The starting design is an antibody Fv placed against L-rhamnose mutarotase from Bacteroidota, where it covers a patch of helices and the loops beside them. We have no binding measurements here, so every structure and every effect described is the work of a predictive model.

Target sequence: MKRFCLTLDLKNDPELIKTYEHYHSRQAIWPEVIEGIKACGIYSMDIYRADTRLAMILEAQDDFELDAGFAKMSELPRQKEWAALMNRFQQKPPFAKPGEHWVPMQQIFELYGE

Starting design: VH: QVQLQETGGGLVQPGGSMKISCVTSGFTFEDHYMSWVRQSPGKGLEWVAEIQDLSNSYTTYYAPSVKGRFTVSRDDSQNMVYLQMNNLRAEDTGIYYCAQVDSRTFTLEYWGQGTTVTVSS VL: DIVLTQTPLTLPVSPGQRATISCRASQSVNLLELSFLNWYQQKPGQPPKLLVHAASKLQSGVPARFSGSGSGTDFTLTIHPVEPEDFATYYCQQNLFFPWTFGGGTKLEIK

The predicted pose of the binder on its target:
């Protein structure tokens, strides 16, 4: 099992933030989004917000790679439509490199690691 | 200061091809989507095409009236956006505007002065 | 495609009066409370200028005499009082679903 942490920003508009969170509720999340995540070997995905900053923690199968896995997901049903909708609410963090959207974070501490 | 300037318009025969260009300055070009919008004499505005940024794999969208005939592209190193127009028709005649898509609202916030394309039979 | 129908096509008004321009969409341009309906002003020989986004939010530098309202399929741009510099053509535009579409325009003319 692999674990990844990624970060992204939301546009600084309370109405946009509220709508973003609505679409991630159990009532409003598209079934195709859930199905797409599972189909790519992701076992869990949690998204947290503080003000305009998001953190995503995902756990995936041992052979999962971020770029290849998200590229595979983007070809599944309704994923391009979902990405287009999400682009209305999201923005790149100021430290994102060209072409980055969700920025991978480096782990700096692990309690039980060596 | 944001500036957009279209070039490359002119007269072309039906069935012909033309490439128009837009050079930009005064904003972080690589972080913005870009659109082409045209306006014909006596008619209103028609959105033609959009090209998105690198983080969206330069995805393109086209109006049905031009899909398959027009290709939008960009060069982030030169702050340029292009529109290749093939198999031109009389109804493609008009003023072609390049516009910056606002990253927050996805509205067309800054526009060039336009370049005129005339398709004469 | 979402068709935007503007009425009237031509609106004669005198300076100082109220101008009301309507835009009707063939289907809703809302996501929840968010409306993806925008208004542009165009004067002869100039590109369009964005006035209003999200149905009712004025762009920076746009005078308070402009206001947008509506949701779903029915939207209105109001100018009160009309000033001499406001005589122009006004377009609504939706940016919810591709292709983006514009209304046919309303020409505001001096009466």
């Amino acid at each position: 099992m692999k674990r990844f942490c990624l970060t992204l920003d939301l546009k600084n508009d309370p109405e946009l933030i509220k709508t973003y969170e609505h679409y991630h509720s159990r009532q409003a999340i598209w079934p195709e989004v859930i199905e797409g995540i599972k189909a790519c070997g992701i076992y869990s995905m949690d998204i947290y917000r503080a003000d305009t900053r998001l953190a995503m923690i995902l756990e995936a199968q041992d052979d999962f790679e971020l770029d290849a896995g998200f590229a595979k997901m983007s070809e599944l049903p309704r994923q391009k439509e979902w990405a287009a909708l999400m682009n209305r609410f999201q923005q790149k963090p100021p430290f994102a490199k060209p072409g980055e959207h969700w920025v991978p974070m480096q782990q700096i501490f692990e309690l039980y690691g060596e | 200061q944001v500036q957009l300037q279209e070039t490359g318009g002119g007269l072309v025969q039906p069935g012909g091809s033309m490439k128009i260009s837009c050079v930009t300055s005064g904003f972080t070009f690589e972080d913005h989507y870009m659109s082409w919008v045209r306006q014909s004499p006596g008619k209103g505005l028609e959105w033609v095409a959009e090209i998105q940024d690198l983080s969206n794999s330069y995805t393109t969208y086209y109006a049905p009236s031009v899909k398959g005939r027009f290709t939008v592209s960009r060069d982030d190193s030169q702050n340029m956006v292009y529109l290749q127009m093939n198999n031109l028709r009389a109804e493609d005649t008009g003023i072609y505007y390049c516009a910056q898509v606002d990253s927050r609202t996805f509205t067309l916030e800054y526009w060039g002065q336009g370049t005129t394309v005339t398709v004469s039979s | 495609d979402i068709v935007l129908t503007q009425t009237p096509l031509t609106l004669p008004v005198s300076p100082g009066q109220r101008a009301t321009i309507s835009c009707r969409a063939s289907q809703s341009v809302n996501l929840l409370e968010l409306s993806f309906l925008n208004w542009y002003q165009q004067k002869p020989g100039q590109p369009p200028k964005l006035l209003v986004h999200a149905a009712s939010k004025l762009q920076s530098g746009v005078p308070a005499r402009f206001s947008g309202s509506g949701s779903g399929t029915d939207f209105t741009l109001t100018i009160h009082p009309v000033e001499p510099e406001d005589f122009a053509t006004y377009y609504c535009q939706q940016n919810l679903f591709f292709p983006w579409t514009f209304g046919g325009g309303t020409k505001l003319e001096i009466k």

Numbering runs sequentially along each chain and follows no antibody scheme. Binder residues are marked VH or VL, and unmarked ones belong to the target.

VH mostly faces the loops. In CDR-H1, VH Asp31 forms a salt bridge with Lys92 and VH Tyr33 hydrogen bonds to Asn87. In CDR-H2, VH Leu54 rests on Pro98 and Gly99, VH Ser55 lies against Gly99, and VH Asn56 also hydrogen bonds to Asn87. In CDR-H3, VH Ser103 and VH Arg104 make backbone hydrogen bonds with Lys11, while VH Phe106 covers Asn87 and Arg88.

VL mostly faces the helices. Along CDR-L1, VL Leu31 meets Leu85, VL Leu32 meets Thr19 and His22, VL Leu34 spans Glu15, Leu16 and Thr19, and VL Phe36 lies against Arg88. VL Lys57 pairs with Asp13, and VL Asn95 makes a backbone hydrogen bond with Arg88. Each step modifies the best design so far, which I call the parent.

The first step, VL L34Q, has little predicted effect. The leucine sits against Glu15, Leu16 and Thr19, whereas the more polar glutamine finds no consistent partner and the Fv takes up a different pose. Since the whole arrangement moves, this says little about whether glutamine suits the original site. The parent stays.

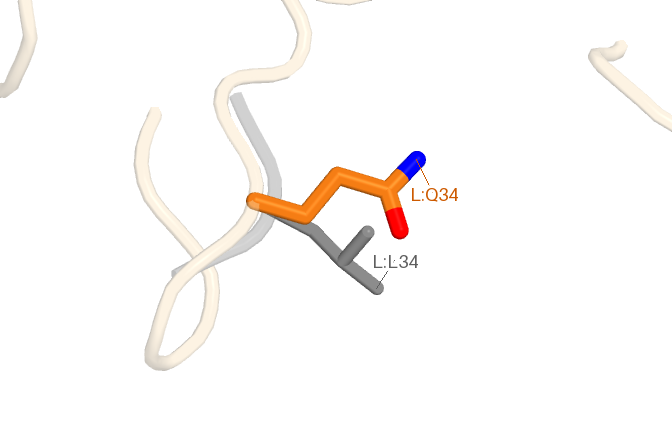
VL L34Q with the old binder overlaid on the new pose and no target residue near enough to draw; in the close-ups, old side chains are gray, new ones orange and target residues blue. Here and below, any dashes link polar atoms that lie close in one sampled model; the text counts only contacts that most of the models share.

Next comes VH D53W, which is expected to hurt. The aspartate only grazes Lys92, but with tryptophan there the model cannot place the Fv reliably. A small negative side chain is a natural neighbor for lysine, and a bulky indole probably crowds the spot while giving up that attraction. The aspartate is kept.

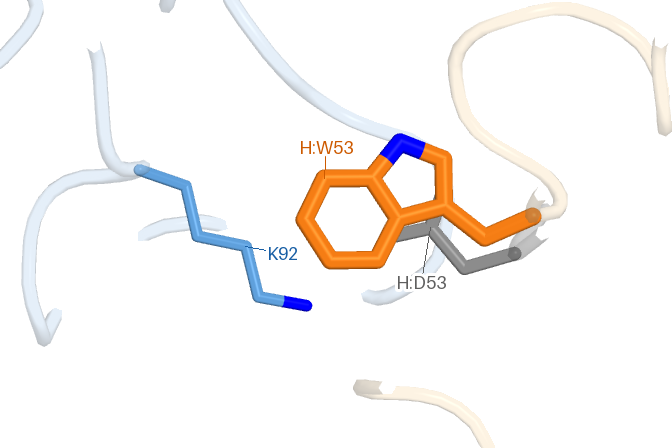
VH D53W near target Lys92.

VH Y33E together with VL F36W is predicted to destabilize the complex severely. In the parent, the tyrosine hydrogen bonds to Asn87 and the phenylalanine lies against Arg88; the variant has no dependable pose. Glutamate may be too short to replace the tyrosine, or tryptophan too wide for the space by Arg88. The pair does not tell us which, and both are dropped.

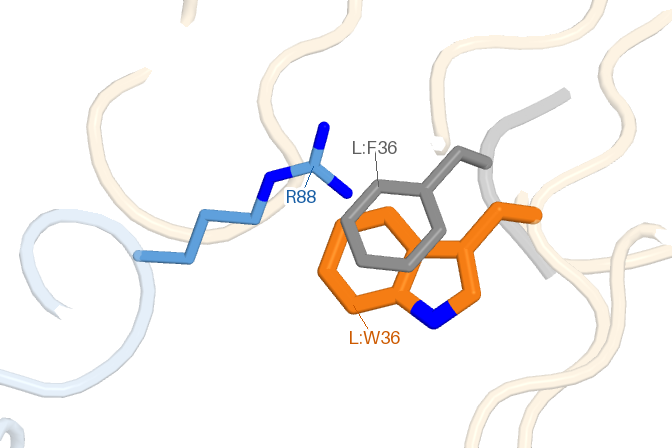
VL F36W beside target Arg88.

With VH S55E and VL L32R, the predicted effect is strongly negative. The serine's contact with Gly99 and the leucine's with Thr19 and His22 give way to an uncertain placement of the whole Fv. Both substitutions put a longer, charged side chain into a close contact, and the glutamate may also be repelled by nearby Glu100. Neither is kept.

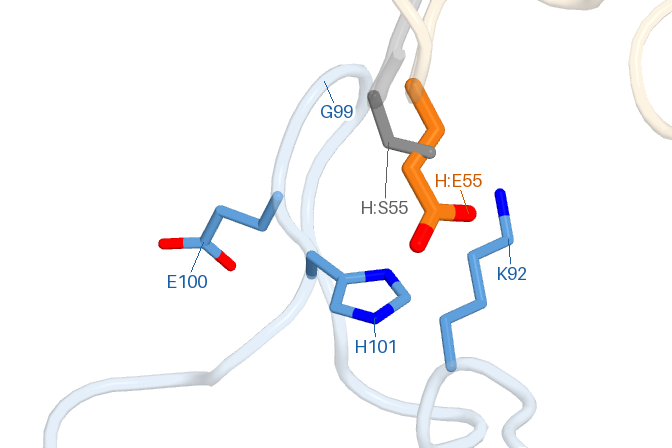
VH S55E with target Lys92, Gly99, Glu100 and His101.

VL L32I on its own is expected neither to help nor to hurt. Isoleucine still leans on His22 but loses the leucine's contact with Thr19. The site apparently tolerates a differently branched hydrophobic side chain of the same size. With nothing gained, the parent is unchanged.

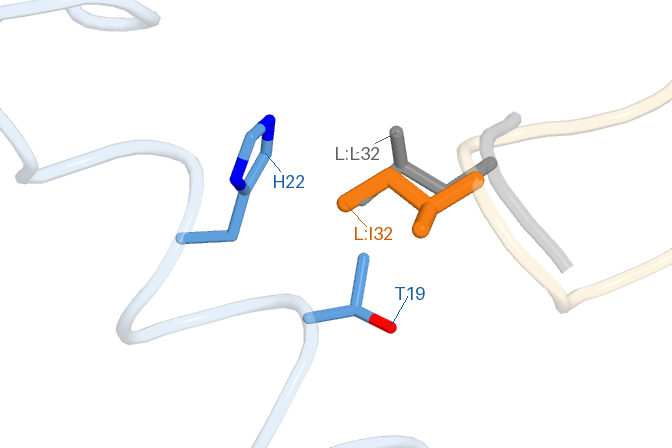
VL L32I next to target Thr19 and His22.

Combining VH T59I and VH S103Y is predicted to stabilize the complex. VH position 59 has no lasting target contact in this comparison, as either threonine or isoleucine, and position 103 keeps its backbone hydrogen bond with Lys11. The tyrosine ring could offer more surface to the long side chains nearby, but the contacts do not establish the cause or the substitution responsible. Both go into the new parent.

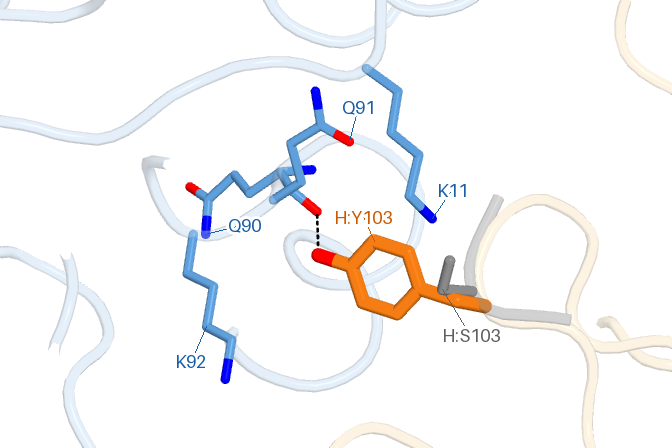
VH S103Y among target Lys11, Gln90, Gln91 and Lys92.

VH D31V plus VL L31I is expected to hurt a great deal. Valine cannot make the aspartate's salt bridge with Lys92. VL Leu31, which in this parent lightly brushes Tyr23, Leu85, Arg88 and Phe89, becomes a residue that branches closer to the backbone. No convincing pose results. The lost charge is a tempting explanation, but the isoleucine could matter as much, and both are discarded.

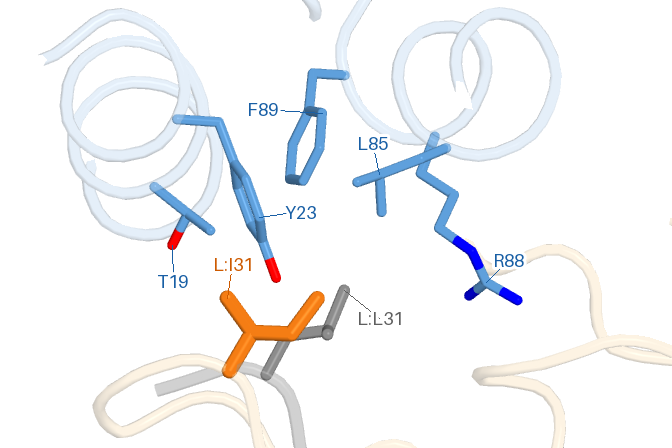
VL L31I with target Thr19, Tyr23, Leu85, Arg88 and Phe89.

For VL F36W with VL L96D, the predicted effect is sharply negative. Both original residues engage Arg88, the phenylalanine by packing and the leucine through a backbone hydrogen bond, and the variant cannot be positioned with confidence. An aspartate near an arginine sounds attractive, but a backbone contact does not mean the side chain points the right way. F36W has now appeared in two heavy losses, which makes it suspect without isolating it. The parent stands.

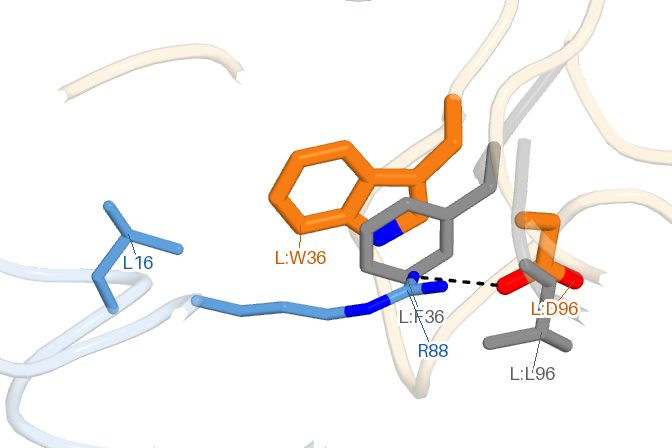
VL F36W and VL L96D with target Leu16 and Arg88.

The step pairing VH Y103Q with VL N95P is predicted to destabilize the complex greatly. The parent has backbone hydrogen bonds at these sites, with Lys11 and Arg88 respectively, and the variant has no trustworthy pose. Proline restricts the backbone and lacks an amide hydrogen, so it may distort CDR-L3, while glutamine gives up whatever the tyrosine ring contributes. Neither goes forward.

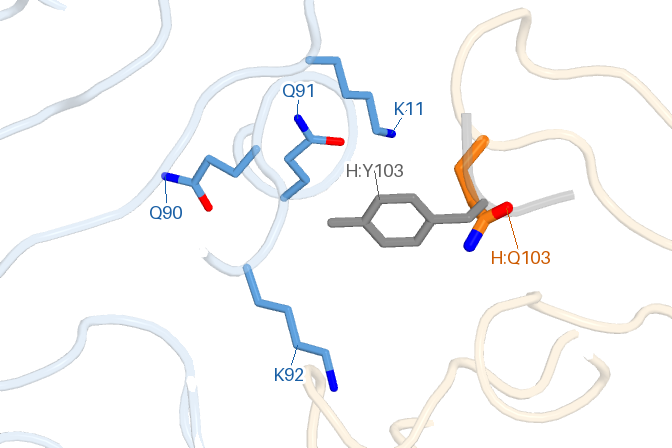
VH Y103Q with target Lys11, Gln90, Gln91 and Lys92.

VH L54N with VL L96K leaves the predicted stability about where it was. Asparagine stays against Gly99 but lets go of Pro98, and at VL position 96 the backbone hydrogen bond with Arg88 fades to a glancing contact. Those particular contacts therefore seem dispensable, although the two substitutions could be offsetting each other. Both leucines remain.

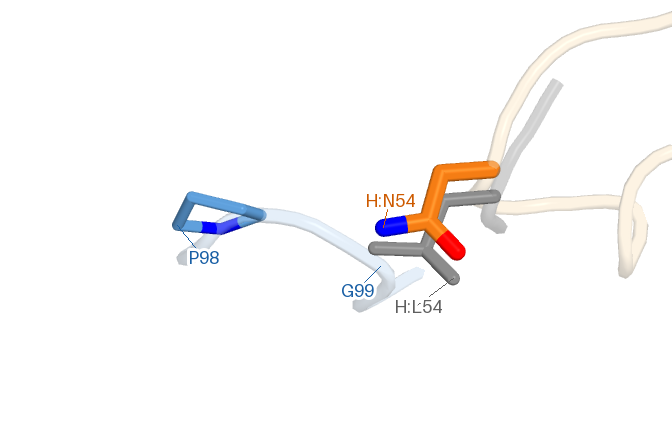
VH L54N beside target Pro98 and Gly99.

VH L54F and VL L31I together are expected to hurt badly. The VH leucine rests on Pro98 and Gly99 and the VL leucine skims Tyr23, Leu85, Arg88 and Phe89, but after the swap the model settles on no clear pose. Phenylalanine may be too large against that loop. L31I is also common to this step and an earlier large loss, so either could be responsible. The parent is retained.

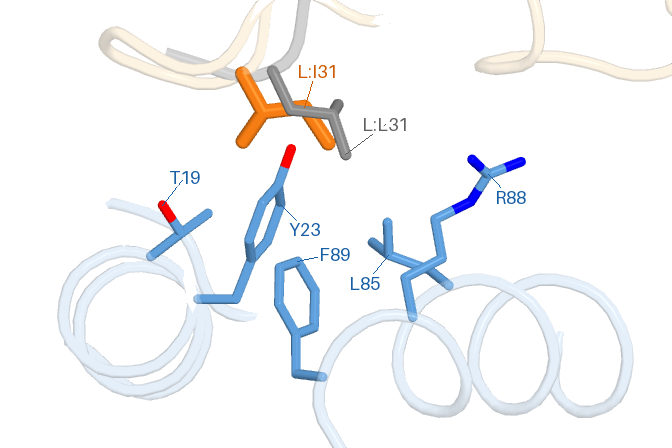
VL L31I surrounded by target Thr19, Tyr23, Leu85, Arg88 and Phe89.

For the single substitution VL N30S, the predicted effect is positive. Neither asparagine nor serine holds a steady contact with the target. Elsewhere, the salt bridge from VL Lys57 to Asp13 and the backbone hydrogen bond from VL Leu96 to Arg88 both disappear, so the contacts do not explain the gain. The smaller residue might let CDR-L1 settle differently, though that is a guess. This variant becomes the parent.

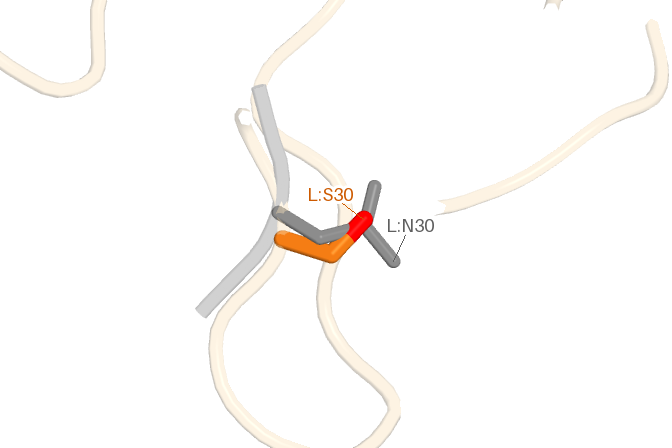
VL N30S, with no target residue close enough to show.

VH N56Q with VH R104F is expected to help. In this parent the arginine makes only slight contact with Lys11 and Gln91. Phenylalanine makes a backbone hydrogen bond with Lys11 and nestles against Lys11 and Leu16, while neighboring VH Tyr103 stops packing against that lysine. Glutamine trades the asparagine's hydrogen bond to Asn87 for faint contact with Asn87 and His101.

My reading is that a ring suits the leucine and the lysine's hydrocarbon stem better than another positive charge does. Neither substitution is tested alone, however, and both are carried forward.

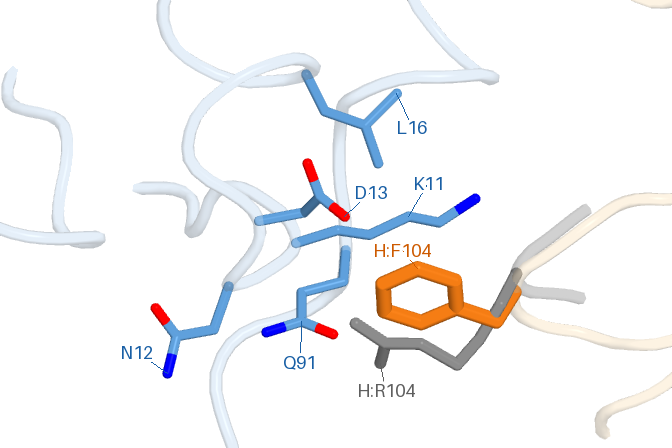
VH R104F with target Lys11, Asn12, Asp13, Leu16 and Gln91.

VH F106W is predicted to destabilize the complex substantially. Tryptophan covers Asn87 and Arg88 just as phenylalanine does, but the adjacent VH Thr105 loses its backbone hydrogen bond with Arg88. The larger ring probably nudges CDR-H3 out of position, which shows how a substitution can keep its own contacts and still disturb a neighbor's. Phenylalanine stays.

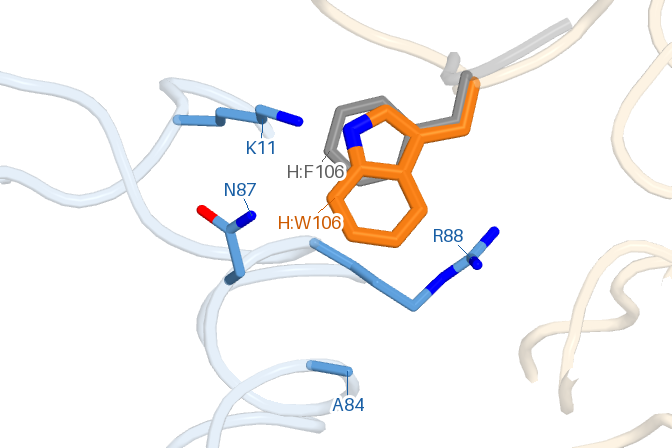
VH F106W with target Lys11, Ala84, Asn87 and Arg88.

VH L54I with VL F98L has a large negative predicted effect. Isoleucine contacts Pro98 where this parent's leucine contacts Gly99, and VH Ser55 also comes off Gly99. In VL, leucine scarcely reaches Ala84, which the phenylalanine covers. VH Gln56 gains a hydrogen bond to Asn87, evidently not enough to compensate. A shifted CDR-H2 or thinner packing on Ala84 could each account for the loss, and both substitutions are dropped.

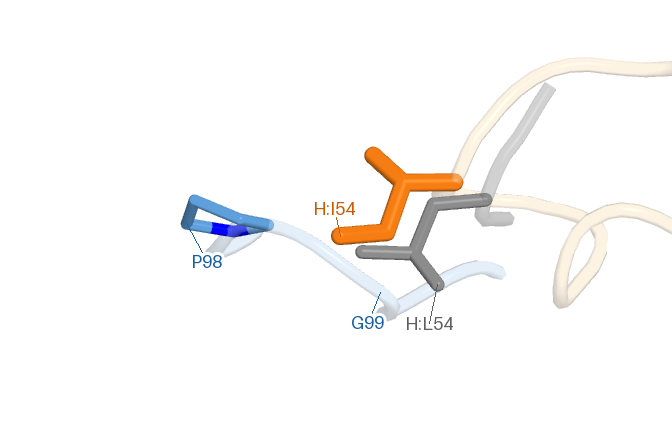
VH L54I next to target Pro98 and Gly99.

The best design overall is thus the parent carrying VH N56Q, T59I, S103Y and R104F along with VL N30S. Its complex is predicted to be far more stable than the starting one, and its interface is modelled with confidence.

Final design: VH: QVQLQETGGGLVQPGGSMKISCVTSGFTFEDHYMSWVRQSPGKGLEWVAEIQDLSQSYITYYAPSVKGRFTVSRDDSQNMVYLQMNNLRAEDTGIYYCAQVDYFTFTLEYWGQGTTVTVSS VL: DIVLTQTPLTLPVSPGQRATISCRASQSVSLLELSFLNWYQQKPGQPPKLLVHAASKLQSGVPARFSGSGSGTDFTLTIHPVEPEDFATYYCQQNLFFPWTFGGGTKLEIK

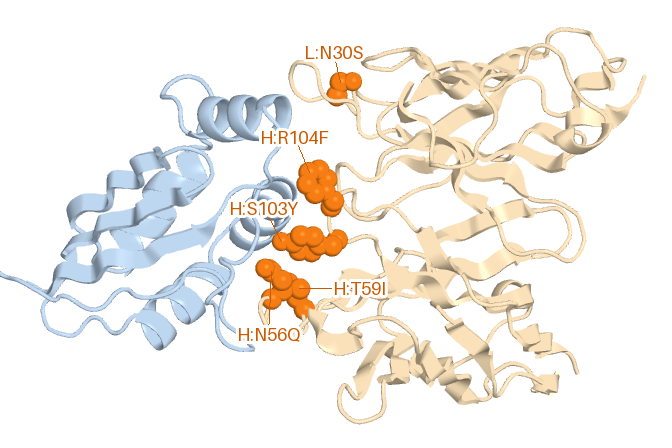
The whole final complex, with the target pale blue, the binder pale orange and side chains that differ from the start shown as orange spheres.

Taken together, the predictions favor an interface built around Asn87 and Arg88. VH Phe106 and VL Phe36 supply the rings that pack there, VH Tyr33 hydrogen bonds to Asn87, and VH Thr105 and VL Asn95 make backbone hydrogen bonds with Arg88. Beside this, the favored design puts aromatics at VH 103 and 104, both making backbone hydrogen bonds with Lys11, with the tyrosine against Gln91 and the phenylalanine against Lys11 and Leu16. Acidic side chains at VH 31 and 53 form salt bridges with Lys92.

On the helices the modelled preference is mainly for hydrophobic cover. VL Leu31, Leu32 and Leu34, joined by VL Glu33, lie along the stretch from Glu15 to Tyr23, with VL Phe98 on Ala84 and VH Ile59 on Lys80. Against Gly99, modest side chains such as VH Leu54 and Ser55 fit.

The clearest thing to avoid, by these predictions, is tryptophan at VH 53 or 106. The evidence comes only from pairs, but I would also be wary of tryptophan at VL 36, isoleucine at VL 31, proline at VL 95, a smaller residue at VL 98, phenylalanine or isoleucine at VH 54, removing the acid at VH 31, and new charges at VH 33, VH 55 or VL 32.